Biochemist: Which surface of the target does this antibody Fv cover?

Structural biologist: A mostly helical face of tRNA 2-thiouridine synthesizing protein A from Pseudomonadota, where hydrophobic side chains lie among charged ones. Every structure and binding outcome here is computed rather than measured.

Biochemist: The target sequence is: MSDSILVDARGHRCPVPSLRLRKAMEGLAPGIRLTLLASDPMARIDVPYLMADLGGMVCAVEEQDGALRITVETGAVPTG

The starting Fv is: VH: EVQLVQSGAEVKKPGESLKISCKGSGYTFTDHFIAWVRQMPGKGLEWMGMIDPEESETRYSPSFQGQVTISADKSITTAYLQWSSLKASDTAMYYCARGRGMSVGGLDYWGQGTLVTVSS VL: DIVMTQTPLSSPVTLGQPASISCRSSQSLLYGNDLILLSWLQQRPGQPPRLLIYKGSNRFSGVPDRFSGSGAGTDFTLKISRVEAEDVGVYYCMQTYDFPPTFGGGTKVEIK

Predicted complex (target, then binder):
Amino acid sequence: MSDSILVDARGHRCPVPSLRLRKAMEGLAPGIRLTLLASDPMARIDVPYLMADLGGMVCAVEEQDGALRITVETGAVPTG
Amino acid sequence: EVQLVQSGAEVKKPGESLKISCKGSGYTFTDHFIAWVRQMPGKGLEWMGMIDPEESETRYSPSFQGQVTISADKSITTAYLQWSSLKASDTAMYYCARGRGMSVGGLDYWGQGTLVTVSS
Amino acid sequence: DIVMTQTPLSSPVTLGQPASISCRSSQSLLYGNDLILLSWLQQRPGQPPRLLIYKGSNRFSGVPDRFSGSGAGTDFTLKISRVEAEDVGVYYCMQTYDFPPTFGGGTKVEIK
């Protein structure tokens, strides 16, 4: 579906991609999908930890042409 | 239990090569980065660089870029720090530590340290 | 690089009394409205560092509640409400707001 909010952080190094994703998630209702584009492979580690911290979830991680496409979903209640 | 176990102390001469190791256990090794931290005698902590062991992607502090090589072998859950030519100024304690991503912060588990002594 | 400045360099404290350690960053470590990318580490004599506090005020697993972190922007404080003998050591602040991560110079806590 086309409801995903795009966060393009290609060309940036961690922690910038994850911080941009966090900023985009601020104030969103539960169940909203966002897609992060990151060329720094460390986002594969950073984003799942960020989602756990924020109460969101990682829905998909895709890799194409040396870049990551990470789809996440905002959560209703933080787990921690 | 999460553990990082480092190789033993080293006594070396200037110009010699060295590779020290950090073996992780008690967690999924490829889910966390490993950072290397230097502590010169009587001094504070210096962040040297890190590795994502899944992809072997490294990132170095500018002060250490080109001075050391960080690597990993995920099949044996081990990270390495390597010098091709040691200098007396490399005398220090070297720690490996597990990272949880910069956006959460913290180096949550640390190895016991490897003392490297380089003397003429 | 973000410069982290700690004060005091040494903090002699009577057992059972509070201790307070300051850390100042050369730029804000606050991202958005509420994310503080500042951690505190403890290094006991002869031991590796260990994580005490992350995200400014979150205690890491197994850290006693006598340790607390506070602050925002560029000024941060680690407090020990009642110093115990095992709290002797050097305390470091560390930022992960911008690459490379950097540490403060350390504050030694000792019993007088």

Numbering runs sequentially along each chain. H: and L: mark the binder's heavy and light chains, and target residues have no prefix. In the first round, does L:L35D increase binding, decrease it or leave it unchanged?

Structural biologist: L:L35, in CDR-L1, rests against R22. Predicted binding increases. The aspartate touches L19 and R22 and forms a salt bridge with the arginine, which probably outweighs a lost hydrogen bond from L:Y31 to the L19 backbone. This becomes the template, the best design so far, on which new mutations are made.

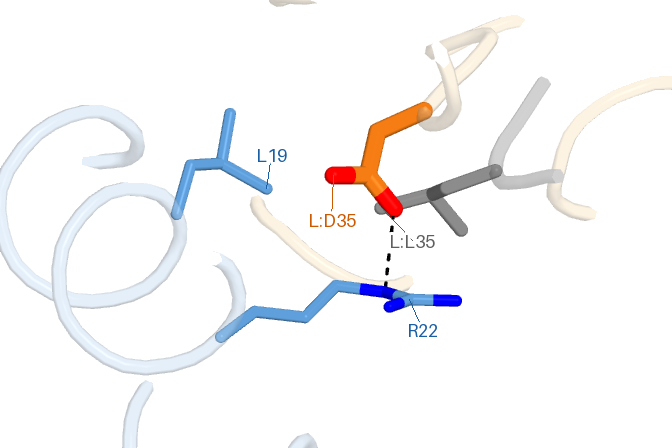
L:L35D beside L19 and R22, with the old side chain gray, the new one orange and target residues blue. In every panel, a dashed line is a polar contact in that particular model; the text counts only contacts that most of the models share.

Biochemist: Weaker or stronger with H:R100Y?

Structural biologist: H:R100, in CDR-H3, lies against Y49. The prediction is far weaker, with no reliable placement of the binder. Arginine's charge or flexible reach may matter here, and tyrosine offers neither.

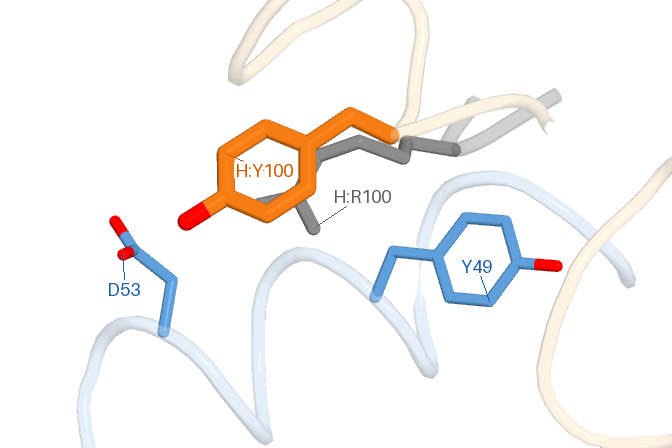
H:R100Y with Y49 and D53.

Biochemist: What do L:Y97D and L:F99V together do to affinity?

Structural biologist: In CDR-L3, L:Y97 only grazes P15, and L:F99 grazes R13. The pair raises predicted affinity, and both join the template. The aspartate still skims P15 and the valine brushes C14, so contacts don't explain the gain, and neither mutation can be credited alone.

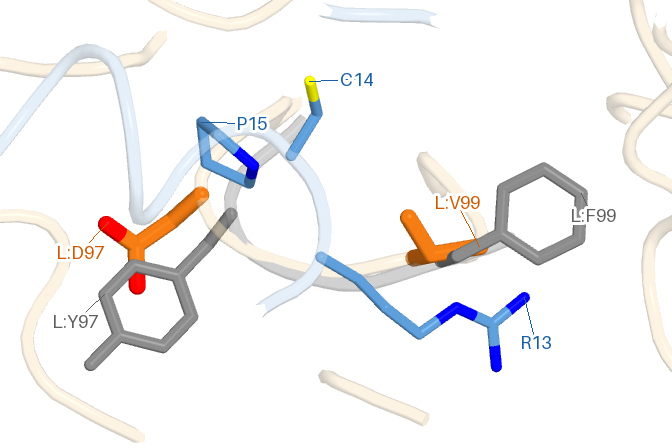
L:Y97D and L:F99V near R13, C14 and P15.

Biochemist: How would you classify the effect of L:Y31I on binding?

Structural biologist: L:Y31, in CDR-L1, leans on L19. Modelled binding is about unchanged, so the template keeps tyrosine. Isoleucine meets L19 too, suggesting that the aromatic ring is dispensable.

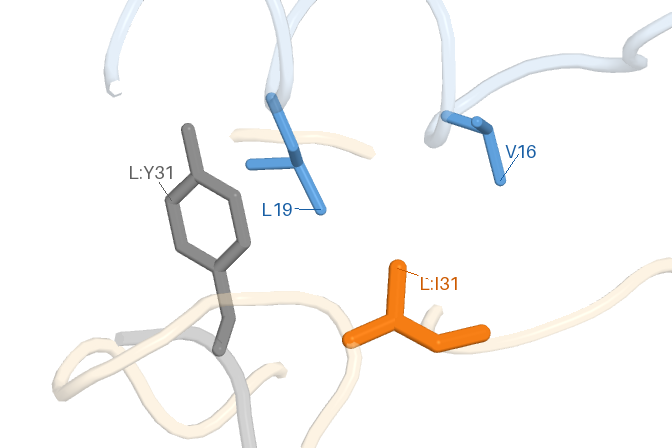
L:Y31I near V16 and L19, with the old binder laid onto the new pose.

Biochemist: Is the binder weaker or stronger with H:F33Y?

Structural biologist: H:F33, in CDR-H1, sits against M42 and I45. Weaker, by prediction. Tyrosine keeps I45 but loses M42, which H:D52 now touches, and H:S103 loses its hydrogen bonds to D46. The added hydroxyl may suit this hydrophobic patch poorly and shift the neighbouring loops.

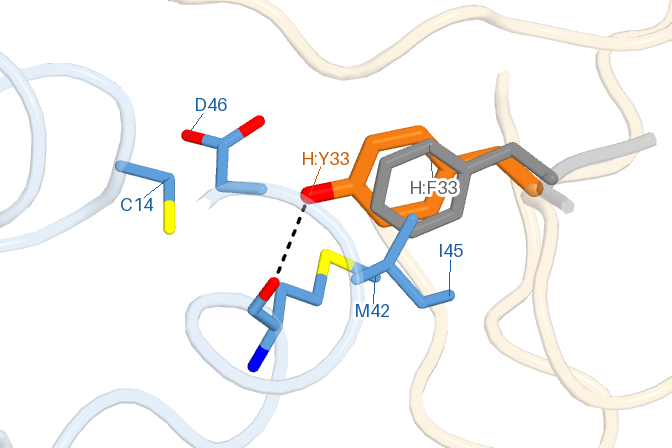
H:F33Y among C14, M42, I45 and D46.

Biochemist: What happens to affinity with H:G99A plus L:D35L?

Structural biologist: H:G99, in CDR-H3, just reaches Y49, while L:D35 holds the salt bridge to R22. Computed affinity drops sharply, and no dependable pose emerges. Losing the bridge is a plausible cause, but this round cannot separate it from the added methyl group.

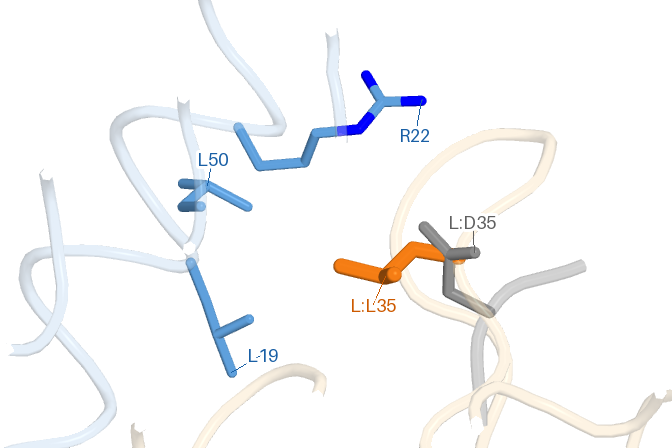
L:D35L with L19, R22 and L50.

Biochemist: And L:D35L alone: is binding increased, decreased or unchanged?

Structural biologist: This removes the same partner of R22. Predicted binding is greatly decreased, again without a trustworthy pose. The reversal is therefore enough by itself, and the effect of H:G99A remains unknown. The charge pair seems important, though the starting design docks with leucine here, so the contacts don't fully explain the size of the loss.

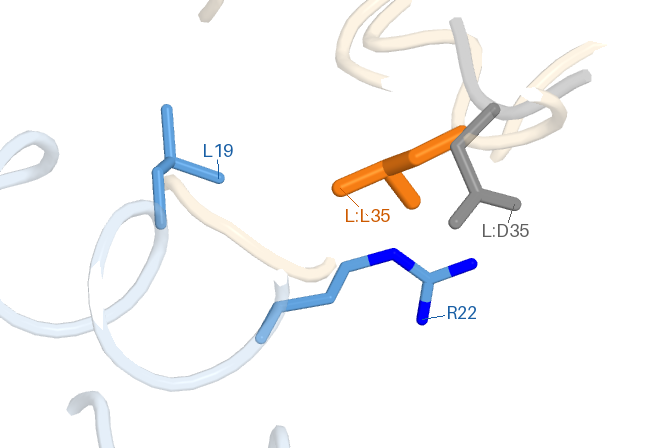
L:D35L beside L19 and R22.

Biochemist: Does H:R100D make the binder weaker or stronger?

Structural biologist: This is the arginine against Y49 again. Far weaker in the model, with no credible docking. Since both an aromatic and an acidic replacement fare badly, I infer a preference for a long, positive side chain.

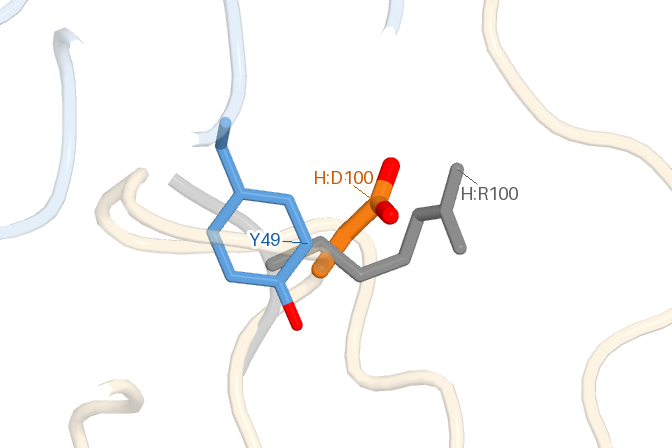
H:R100D near Y49, with the variant laid onto the earlier design's pose.

Biochemist: What does L:Y31D do to affinity?

Structural biologist: The template's tyrosine still rests on L19. The mutation raises predicted affinity and is carried forward. Aspartate hardly reaches L19, so, as with isoleucine, the ring appears unnecessary. A more negative CDR-L1 might suit the helix bearing R22 and K23, but no new salt bridge supports that guess.

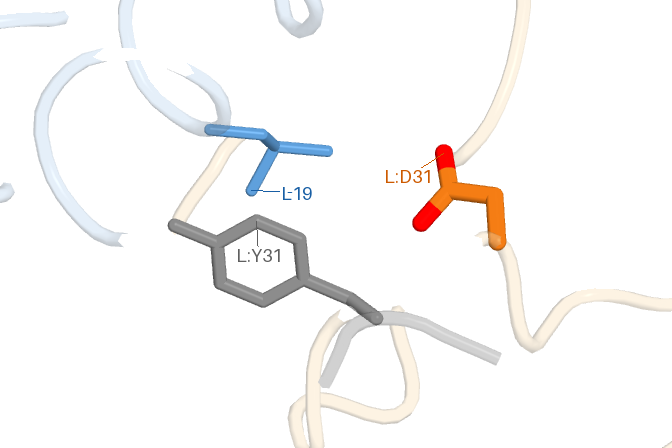
L:Y31D near L19, with the old binder laid onto the new pose.

Biochemist: Does binding rise, fall or hold with H:R59E?

Structural biologist: H:R59, in CDR-H2, forms a salt bridge with D40 and lies along M42. Modelled binding falls steeply, leaving the pose uncertain. Glutamate would put a negative charge near D40, probably turning attraction into repulsion.

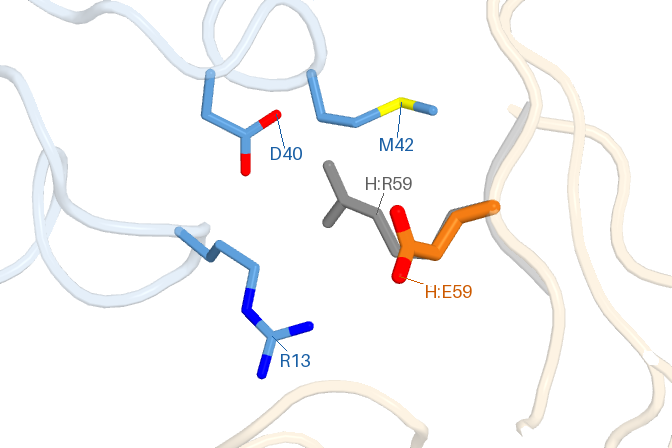
H:R59E near R13, D40 and M42, superimposed on the earlier design's pose.

Biochemist: Weaker or stronger with H:R59F?

Structural biologist: The arginine starts with those same contacts, D40 and M42. The prediction is much weaker, with no convincing pose. Phenylalanine could in principle cover M42 but cannot pair with D40, so both replacements point to the salt bridge.

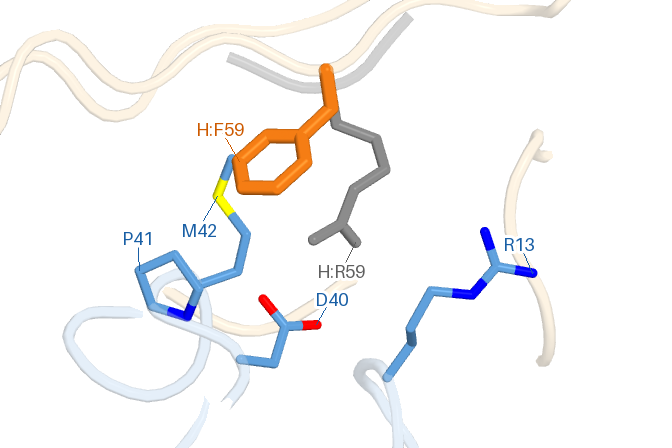
H:R59F near R13, D40, P41 and M42, superimposed on the earlier design's pose.

Biochemist: How does L:K55R affect affinity?

Structural biologist: L:K55, in CDR-L2, makes a salt bridge with D53. The mutation reduces expected affinity. Arginine keeps the bridge but brings its charge close to R22, so repulsion may penalize even this conservative swap.

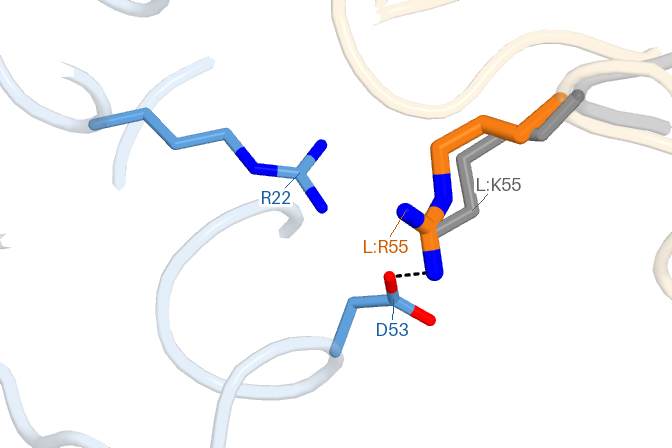
L:K55R with R22 and D53.

Biochemist: Classify H:D52W with H:E54N: increased, decreased or unchanged binding?

Structural biologist: Both sit in CDR-H2. In the current template, H:D52 forms a salt bridge with R44 and touches I45, while H:E54 lies against R44. Computed binding is greatly decreased, and the binder cannot be placed with confidence. Tryptophan's bulk and the lost bridge are plausible causes, but the mutations arrive together.

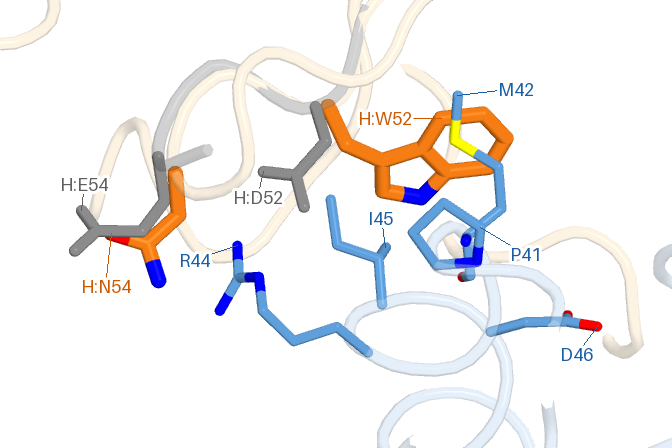
H:D52W and H:E54N near M42, R44 and I45, superimposed on the earlier design's pose.

Biochemist: Is H:E54Q by itself weaker or stronger?

Structural biologist: That glutamate rests on R44. Neither: predicted binding is about the same, and the template stands. Glutamine keeps the contact, so the charge seems optional. That casts suspicion on H:D52W in the previous round, although glutamine is not asparagine.

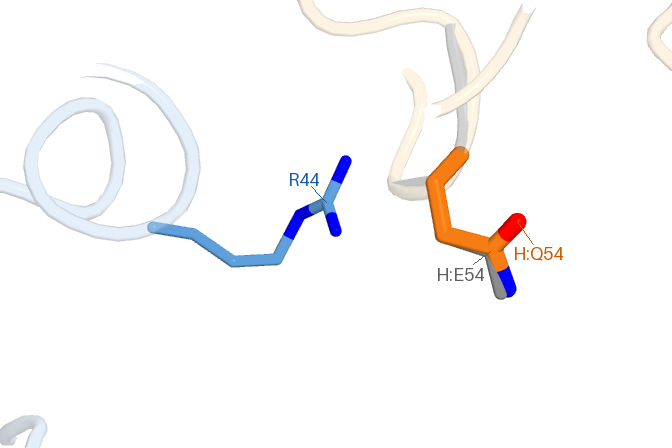
H:E54Q beside R44.

Biochemist: What does H:S103H do to affinity?

Structural biologist: H:S103, in CDR-H3, hydrogen-bonds to D46 through its backbone and side chain. Predicted affinity is sharply reduced, with no reliable pose. Histidine is probably too large to reproduce serine's close fit.

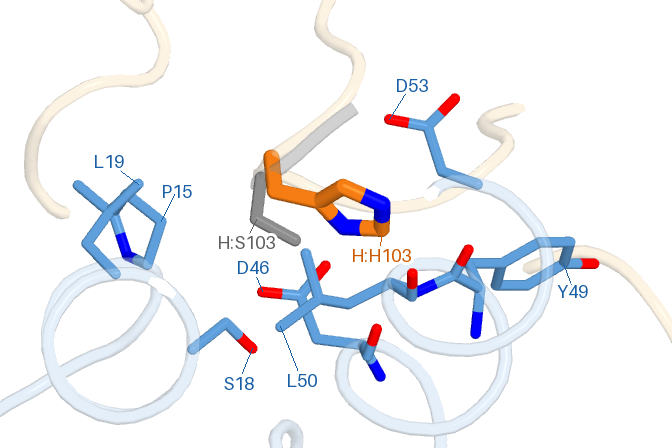
H:S103H among P15, L19, D46, Y49 and L50.

Biochemist: Is binding increased, decreased or unchanged by H:G101Y?

Structural biologist: H:G101, in the same loop, lightly brushes D46 and Y49. Modelled binding decreases greatly, and the placement is unresolved. There may be no room for a ring, or the loop may need glycine's backbone freedom.

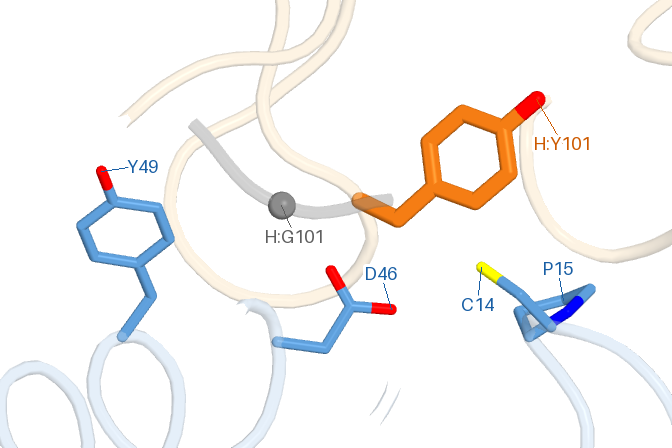
H:G101Y with C14, P15, D46 and Y49.

Biochemist: Which design comes out best overall?

Structural biologist: The one carrying L:Y31D, L:L35D, L:Y97D and L:F99V: VH: EVQLVQSGAEVKKPGESLKISCKGSGYTFTDHFIAWVRQMPGKGLEWMGMIDPEESETRYSPSFQGQVTISADKSITTAYLQWSSLKASDTAMYYCARGRGMSVGGLDYWGQGTLVTVSS VL: DIVMTQTPLSSPVTLGQPASISCRSSQSLLDGNDDILLSWLQQRPGQPPRLLIYKGSNRFSGVPDRFSGSGAGTDFTLKISRVEAEDVGVYYCMQTDDVPPTFGGGTKVEIK

Its heavy chain is unchanged. It is predicted to bind far better than the start, with moderate confidence in the modelled interface.

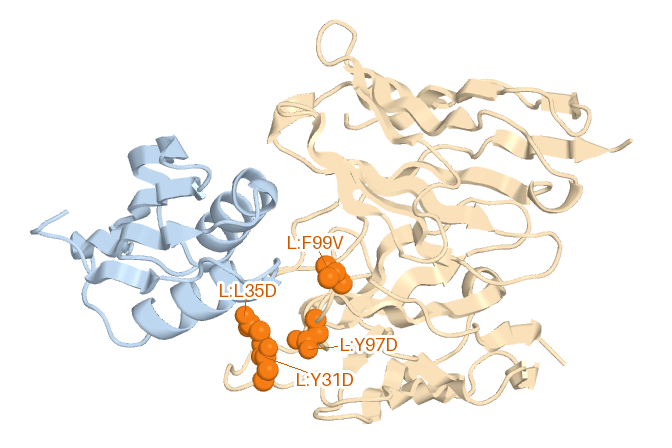
The whole final complex, with the target pale blue, the binder pale orange and side chains that differ from the start as orange spheres.

Biochemist: So what does this target want from a binder?

Structural biologist: The predictions favor matched charges around a hydrophobic patch: aspartate at L:35 for R22, arginine at H:59 for D40, lysine at L:55 for D53 and, less certainly, aspartate at H:52 for R44. They favor phenylalanine at H:33 on M42 and I45, arginine at H:100 against Y49, and small residues near D46, namely glycine at H:101 and a hydrogen-bonding serine at H:103.

There is more freedom at H:54, which tolerates glutamine, and at L:31, where aspartate does best of those tried. Aspartate at L:97 and valine at L:99 are favored as a pair. The predictions argue against breaking the salt bridges, adding a hydroxyl at H:33, bringing positive charge close to R22 or crowding CDR-H3 with rings.